# Reviewing a nanobody against a RelE/ParE family toxin

A tryptophan stood out among the small alanines and charged side chains of this largely helical site. The target was a RelE/ParE family toxin from a type II toxin-antitoxin system in Pseudomonadota, and the binder was a nanobody. Every structure and binding outcome here came from computation rather than experiment.

Target sequence: MRRYRVLRHPSVADDLADIAWLIADYAGREIALRKVDEIETVIQELGKVPHKGSLRSEIAHGLRAIPAAGKGVVCFTVDDEHQVVRIVAIGYAGSDWTRVTQNRT

Starting nanobody: EVQLVESGGGTVQPGGSLRLSCEVSGTFFIIVMMGWDRQAPGKQRELVATISRTGRIYYADSVKGRFAISRDKDKNTVYLEMNNLKPEDTAVYYCDVFLLLSPTGRLVDSWGQGTQVTVSS

Computed backbone of the complex, before any changes:
Amino acid sequence: MRRYRVLRHPSVADDLADIAWLIADYAGREIALRKVDEIETVIQELGKVPHKGSLRSEIAHGLRAIPAAGKGVVCFTVDDEHQVVRIVAIGYAGSDWTRVTQNRT
Amino acid sequence: EVQLVESGGGTVQPGGSLRLSCEVSGTFFIIVMMGWDRQAPGKQRELVATISRTGRIYYADSVKGRFAISRDKDKNTVYLEMNNLKPEDTAVYYCDVFLLLSPTGRLVDSWGQGTQVTVSS
Repeated sequence: MRRYRVLRHPSVADDLADIAWLIADYAGREIALRKVDEIETVIQELGKVPHKGSLRSEIAHGLRAIPAAGKGVVCFTVDDEHQVVRIVAIGYAGSDWTRVTQNRT
Repeated sequence: EVQLVESGGGTVQPGGSLRLSCEVSGTFFIIVMMGWDRQAPGKQRELVATISRTGRIYYADSVKGRFAISRDKDKNTVYLEMNNLKPEDTAVYYCDVFLLLSPTGRLVDSWGQGTQVTVSS
């Protein structure tokens, strides 16, 4: 089975940091650890099965979105020629991830 | 890997001052939050102060007005300035960080080995 490489837009680390802080603030550090780990699991699974999620071409060409951790959304594109999944943005609970995604695509 | 090195503990008389430091090193993307916990003998560990990535600060009621937390982003270092120290502040003080590891993006809660603060009456 061929595995795709998972690459991340540089700003994805900031997305995760903001999410981690938000969850820790309202629900505590233990819950934040678990939720971010769930998001990371979804991201890594895309390397094995990259064509998951819903195609959201109305936001950006070729964009896919998949739910994660209940209130999270992982936004990504798939490059079959180079066997790469590109993580564009991660949103959580009411964040304006569609606008953020458009600015990165 | 992340390493936390606390320093600045010691013994002081009541009313004295100490300044704790904690330097964070290793491979990580972002520190989400830094802070200090303490544990006195026979007591549960308690949160003393935190400072977030965006500069939000929390203090426990028992230390408000006497302790000041700050950070140096360039050195990944958090400080705790402790003033007007009281015998009940005697404890082991632990640096605590909440951060995203590089390159995985895993969130971890990490802490140091602690530094002793003793306030003798």

Numbering ran sequentially along each chain, without an antibody scheme. At the start, the nanobody's Val32 and Met33 in CDR1, and Ser52 and Arg56 in CDR2, gathered around that tryptophan, target Trp21. Binder Arg53 paired with target Asp14 and Asp18, while CDR3 reached across to target Arg29 and the nonpolar surface beside it. Each design was made from the best so far, called the baseline.

## Design 1

With Phe98→Arg in CDR3, the modelled interface deteriorated sharply. The phenylalanine had rested against target Ala20, Ala24, Arg29, Ala32 and Leu33, whereas the variant could not be placed reliably. A positive charge probably suited neither the nonpolar patch nor the target's arginine. The starting design remained the baseline.

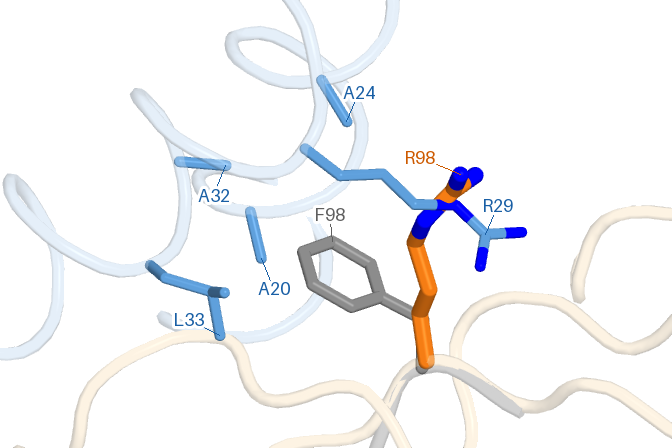
Phe98→Arg laid onto the earlier pose, with the old side chain gray, the new one orange, and target Ala20, Ala24, Arg29, Ala32 and Leu33 blue. These views use one predicted model apiece and draw its polar contacts as dashes; a bond that most other predictions lack is treated as absent in the text.

## Design 2

Gly105→Trp in CDR3 improved the modelled interface and was carried forward. Glycine had only grazed target Leu16, Val36 and Glu40, but tryptophan lay against target Arg8, Ala13 and Leu16. Its broad ring presumably covered enough surface to outweigh a lost contact between binder Phe29 and target Ala13.

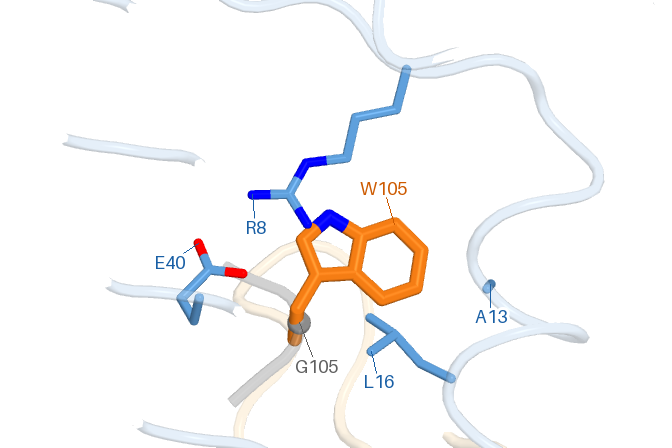
Gly105→Trp beside target Arg8, Ala13, Leu16 and Glu40.

## Design 3

Phe98→Leu and Leu107→Phe, both in CDR3, made the nanobody far less likely to bind, by the model, and were dropped. Leu107 had nestled among target Ala20, Ala32, Leu33 and Val36, with Phe98 on the adjoining surface. No dependable complex emerged after the swap. Both positions stayed hydrophobic, which suggested a problem of shape, though neither edit was isolated.

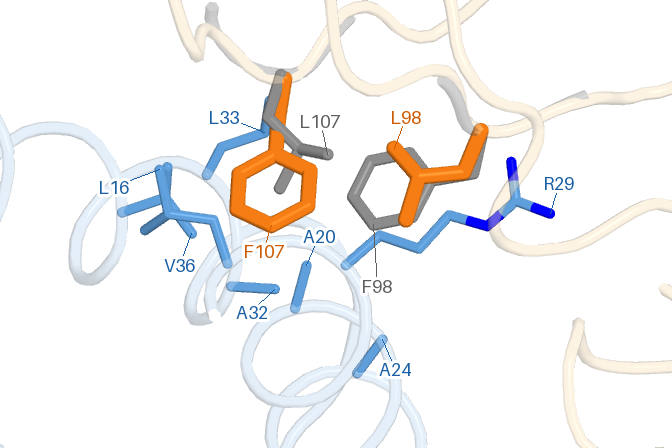
Phe98→Leu and Leu107→Phe laid onto the earlier pose, near target Ala20, Arg29, Ala32, Leu33 and Val36.

## Design 4

After Thr50→Pro in CDR2 and Val97→Ile in CDR3, the modelled interface deteriorated greatly, so the baseline stood. Thr50 had made no consistent contact and Val97 had only brushed target Arg29, yet the nanobody's placement became uncertain. The contacts did not explain this. Proline may have disturbed the backbone, or isoleucine the internal packing.

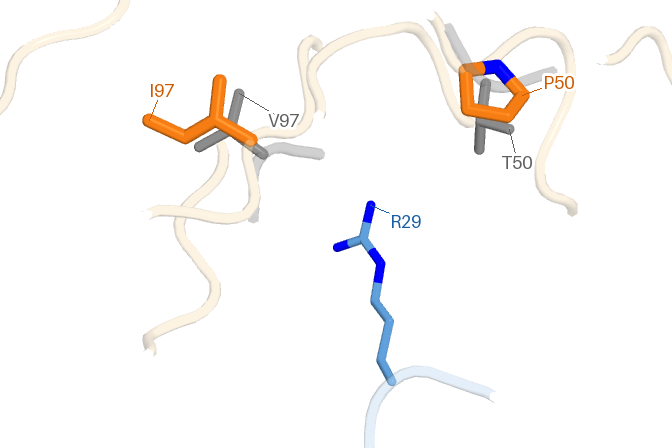
Thr50→Pro and Val97→Ile with target Arg29.

## Design 5

Thr54→Pro in CDR2 gave a design more likely to bind, by the model, and it became the baseline. Threonine had no lasting contact, while proline settled against target Trp21. Binder Ser52 also gained a hydrogen bond to that tryptophan, binder Ile30 met target Ala17, and binder Trp105 reached target Glu40. Proline rings sit well against aromatic faces, and this one may also have steadied the loop.

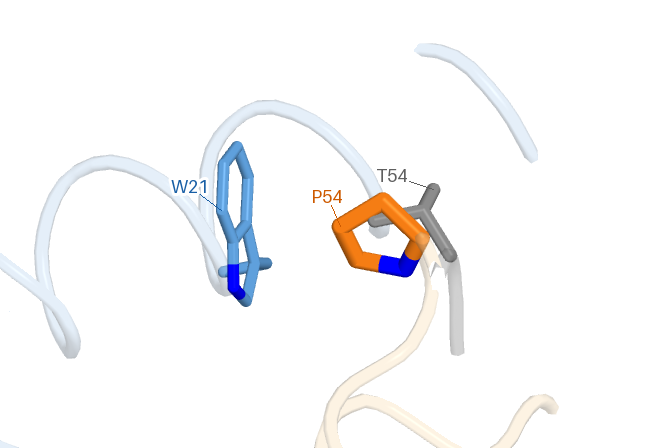
Thr54→Pro beside target Trp21.

## Design 6

Met33→Glu in CDR1 came with Phe98→Leu in CDR3, and the modelled interface deteriorated steeply. Methionine had skimmed target Trp21, Ala24 and Arg29, and glutamate formed a salt bridge with that arginine. Leucine kept the phenylalanine's contact with target Arg29 but lost Ala24 and Ala32. In this setting, the new charge pair apparently did not repay the lost packing. The baseline was unchanged.

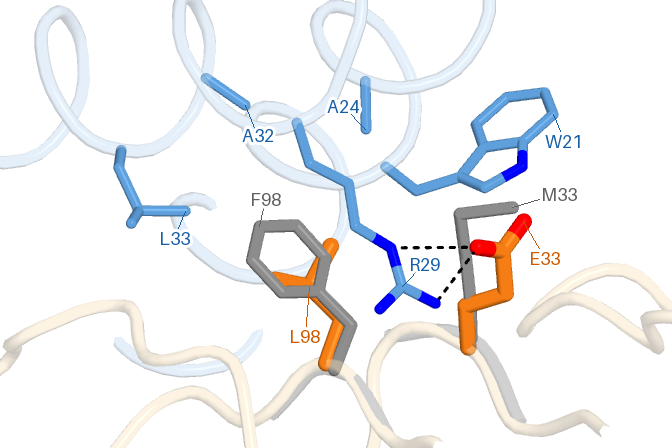
Met33→Glu and Phe98→Leu among target Trp21, Ala24, Arg29, Ala32 and Leu33.

## Design 7

The CDR2 edits Ser52→Asp and Pro54→Ile left the nanobody much less likely to bind, by the model, and neither was kept. Aspartate preserved serine's hydrogen bond and packing with target Trp21. Isoleucine, however, lost proline's hold on that ring, and binder Trp105 parted from target Glu40. The cost could have come from removing proline, placing a charge beside the ring, or both.

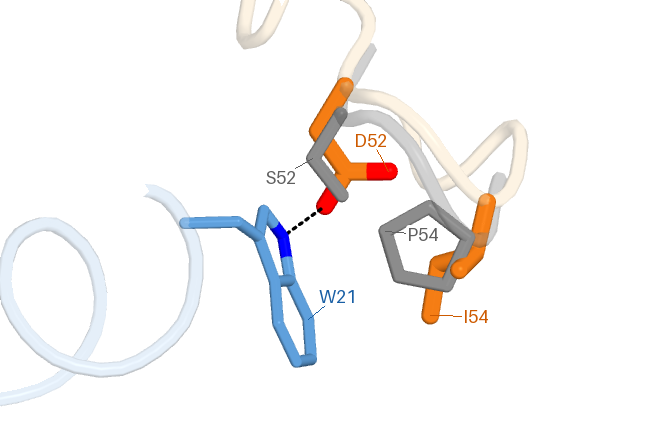
Ser52→Asp and Pro54→Ile around target Trp21.

## Design 8

Met33→Glu and Phe98→Leu returned alongside Ser102→Leu and Asp109→Glu in CDR3, and the modelled interface improved. All four entered the baseline. As in design 6, Glu33 formed a salt bridge with target Arg29 and Leu98 leaned on it. Glu109 kept aspartate's salt bridge to the same arginine and added packing, while Leu102 lightly touched target Ala13, where serine had made no regular contact.

Only the edits at 102 and 109 separated this design from design 6, so one or both reversed the outcome. Glutamate's longer reach may have completed a better fit around target Arg29, but its share was not isolated.

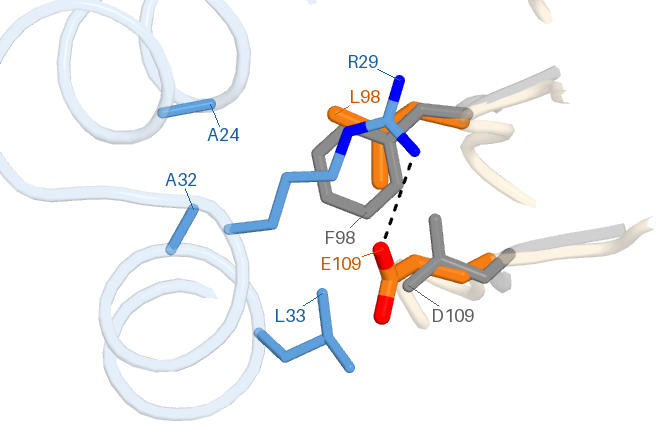
Phe98→Leu and Asp109→Glu with target Ala24, Arg29, Ala32 and Leu33.

## Design 9

Arg56→Asp in CDR2 left the modelled interface essentially level and was not adopted. Arginine had lain against target Trp21 and formed a salt bridge with target Asp25. Aspartate merely grazed the tryptophan, and binder Arg53 lost its packing against target Asp18. These contacts seemed dispensable, perhaps because exposed salt bridges often gain little over contact with water.

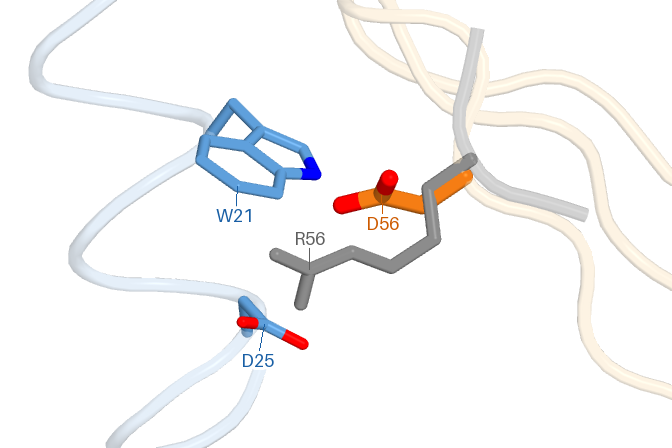
Arg56→Asp near target Trp21 and Asp25.

## Design 10

Arg53→Trp in CDR2 was combined with Thr104→Glu, Leu107→Lys and Glu109→Arg in CDR3; the modelled interface deteriorated severely, and all were discarded. No trustworthy arrangement was found. Arg53 had paired with target Asp14 and Asp18, which tryptophan could not do. In the old pose, Glu104 would have approached target Glu40, Lys107 a hydrophobic patch, and Arg109 the target's Arg29. Any of these mismatches could have contributed.

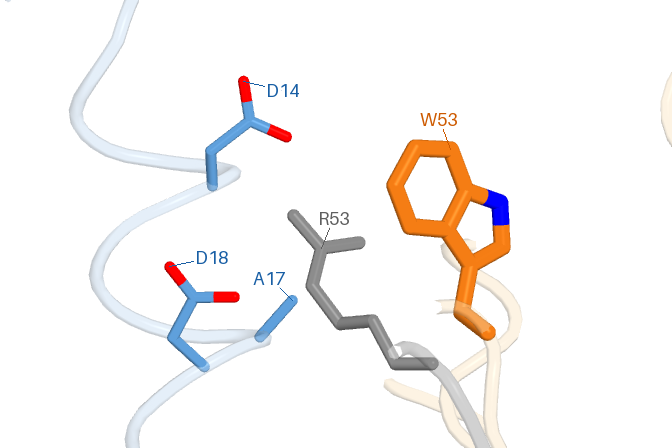
Arg53→Trp laid onto the earlier pose, beside target Asp14, Ala17 and Asp18.

## Design 11

With Asp96→Gln and Pro103→Arg in CDR3, the nanobody was more likely to bind, by the model, and both edits were retained. Glutamine replaced a salt bridge to target Arg29 with a hydrogen bond. Position 103 had no persistent contact before or after, and binder Arg53 lost packing against target Asp18.

The contacts offered no clear reason for the gain. A neutral partner may have eased charge crowding near binder Glu33 and Glu109, or replacing proline may have relaxed the loop.

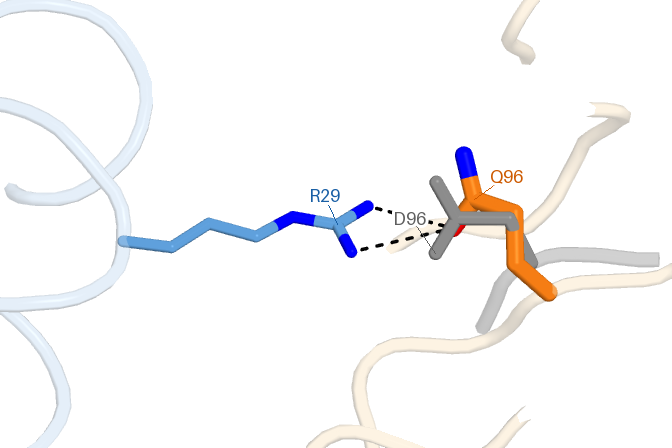
Asp96→Gln beside target Arg29.

## Design 12

Thr104→Ala in CDR3 made no appreciable difference to the modelled interface, and the baseline kept threonine. A glancing contact with target Glu40 disappeared, as did the packing of binder Arg56 against target Trp21. Neither appeared to carry much weight.

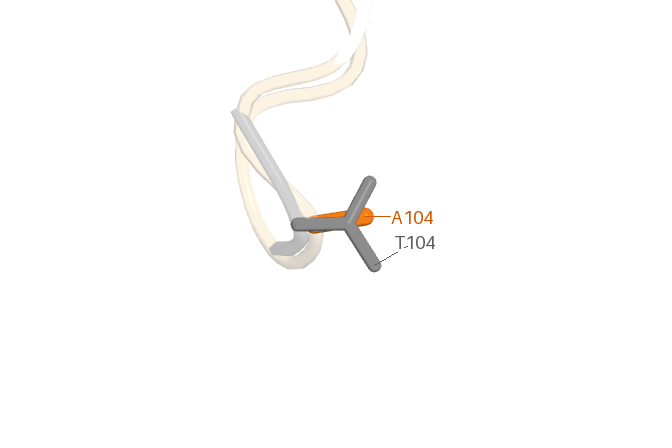
Thr104→Ala, with no target residue close enough to be drawn.

## Design 13

Under Ser52→Tyr in CDR2, the modelled interface deteriorated, so serine stayed. Tyrosine still pressed against target Trp21 but lacked serine's hydrogen bond to it. The larger side chain probably carried its hydroxyl too far out. That bond alone was no guarantee, however, since design 7 had preserved it.

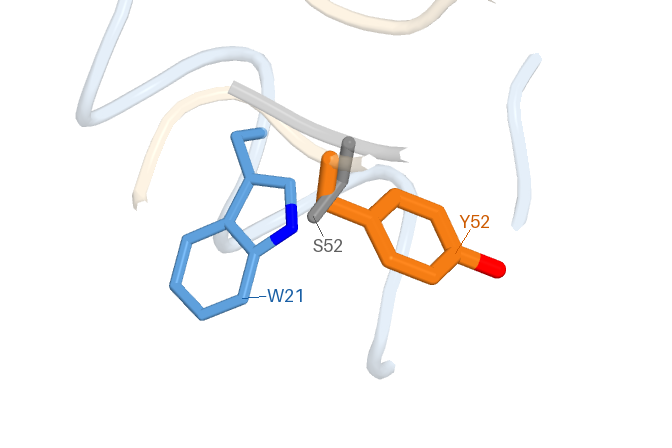
Ser52→Tyr beside target Trp21.

## Design 14

Arg53→Asn in CDR2 and Leu102→Ile in CDR3 produced a design far less likely to bind, by the model, and it was set aside. The short, neutral asparagine lost arginine's salt bridges to target Asp14 and Asp18 and its contact with Ala17. Isoleucine brushed target Ala13 much as leucine had. Position 53 was therefore the likelier cause, although it was not edited alone.

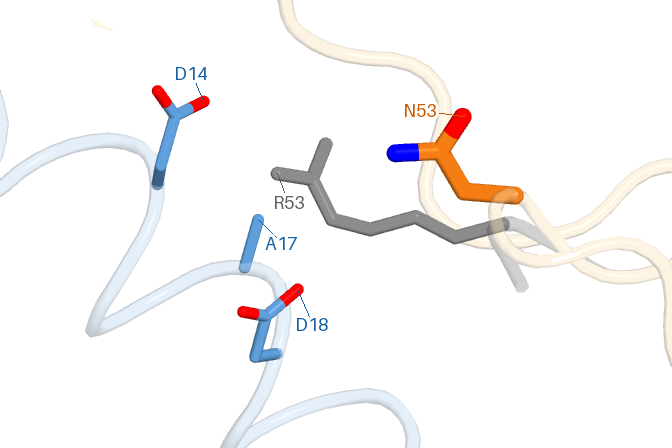
Arg53→Asn with target Asp14, Ala17 and Asp18.

## Design 15

Ser52→Thr and Arg56→Gly in CDR2, together with Val97→Thr and Leu98→Asp in CDR3, made the modelled interface deteriorate drastically. The baseline held. Ser52 and Arg56 had flanked target Trp21, Leu98 had rested on target Arg29, and Val97 had just reached it. The variant had no credible pose. Aspartate may have been too polar for the surroundings of position 98, or CDR2 may have shifted, but the effects could not be separated.

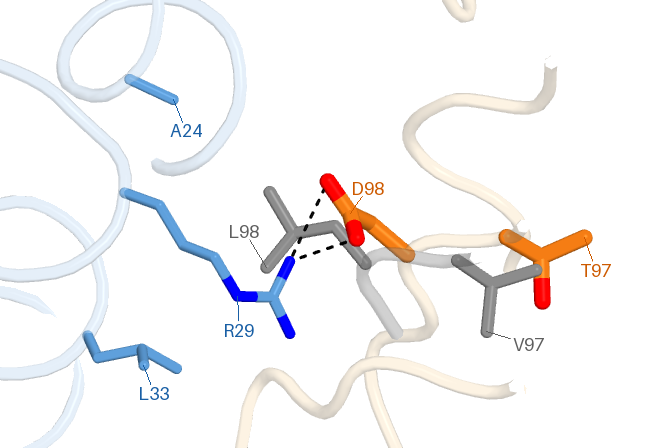
Val97→Thr and Leu98→Asp near target Ala24, Arg29 and Leu33.

## Design 16

Leu107→His in CDR3 made the nanobody much less likely to bind, by the model, and was rejected. Leucine had fitted against target Ala20, Ala32, Leu33 and Val36, and with histidine the complex could not be predicted reliably. A flat, polar ring probably fitted this patch poorly. A need for an uncharged aliphatic side chain also agreed with the designs carrying phenylalanine or lysine here.

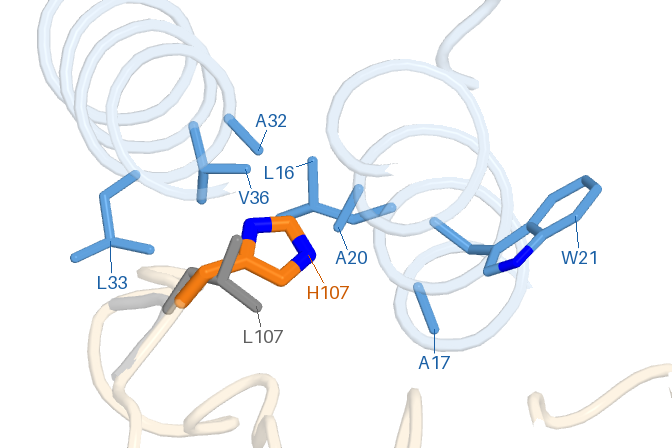
Leu107→His laid onto the earlier pose, among target Ala20, Ala32, Leu33 and Val36.

## The final design and what the target favored

Design 11 was the best overall, with a confidently predicted interface, and was far more likely to bind than the start, by the model. It carried Met33→Glu, Thr54→Pro, Asp96→Gln, Phe98→Leu, Ser102→Leu, Pro103→Arg, Gly105→Trp and Asp109→Glu.

Final nanobody: EVQLVESGGGTVQPGGSLRLSCEVSGTFFIIVEMGWDRQAPGKQRELVATISRPGRIYYADSVKGRFAISRDKDKNTVYLEMNNLKPEDTAVYYCQVLLLLLRTWRLVESWGQGTQVTVSS

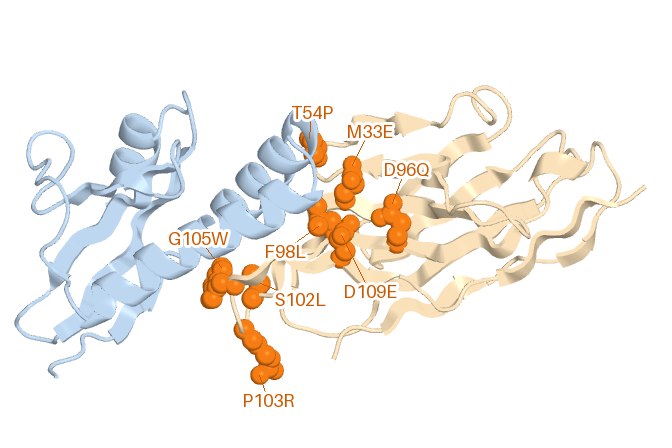
The whole final complex, with the target pale blue, the binder pale orange, and side chains that differ from the start as orange spheres.

The predictions favored compact side chains around target Trp21: a nonpolar Val32, a hydrogen-bonding Ser52 and the ring of Pro54. They favored leucine at binder position 107 for the hydrophobic patch, a large aromatic at 105 near target Arg8 and Ala13, and probably a long, positive side chain at 53 for target Asp14 and Asp18. Around target Arg29, the preferred set was binder Glu33, Gln96, Leu98 and Glu109, best treated as a package with Leu102 and Arg103. Binder positions 56 and 104 each tolerated a single edit.

The predictions argued against rings or charge at binder position 107, charge at 98, bulk at 52, and giving up Arg53 or Pro54, though several of these cautions rested on combined edits. They also gave little reason to trade nonpolar packing for a salt bridge without considering the neighboring side chains.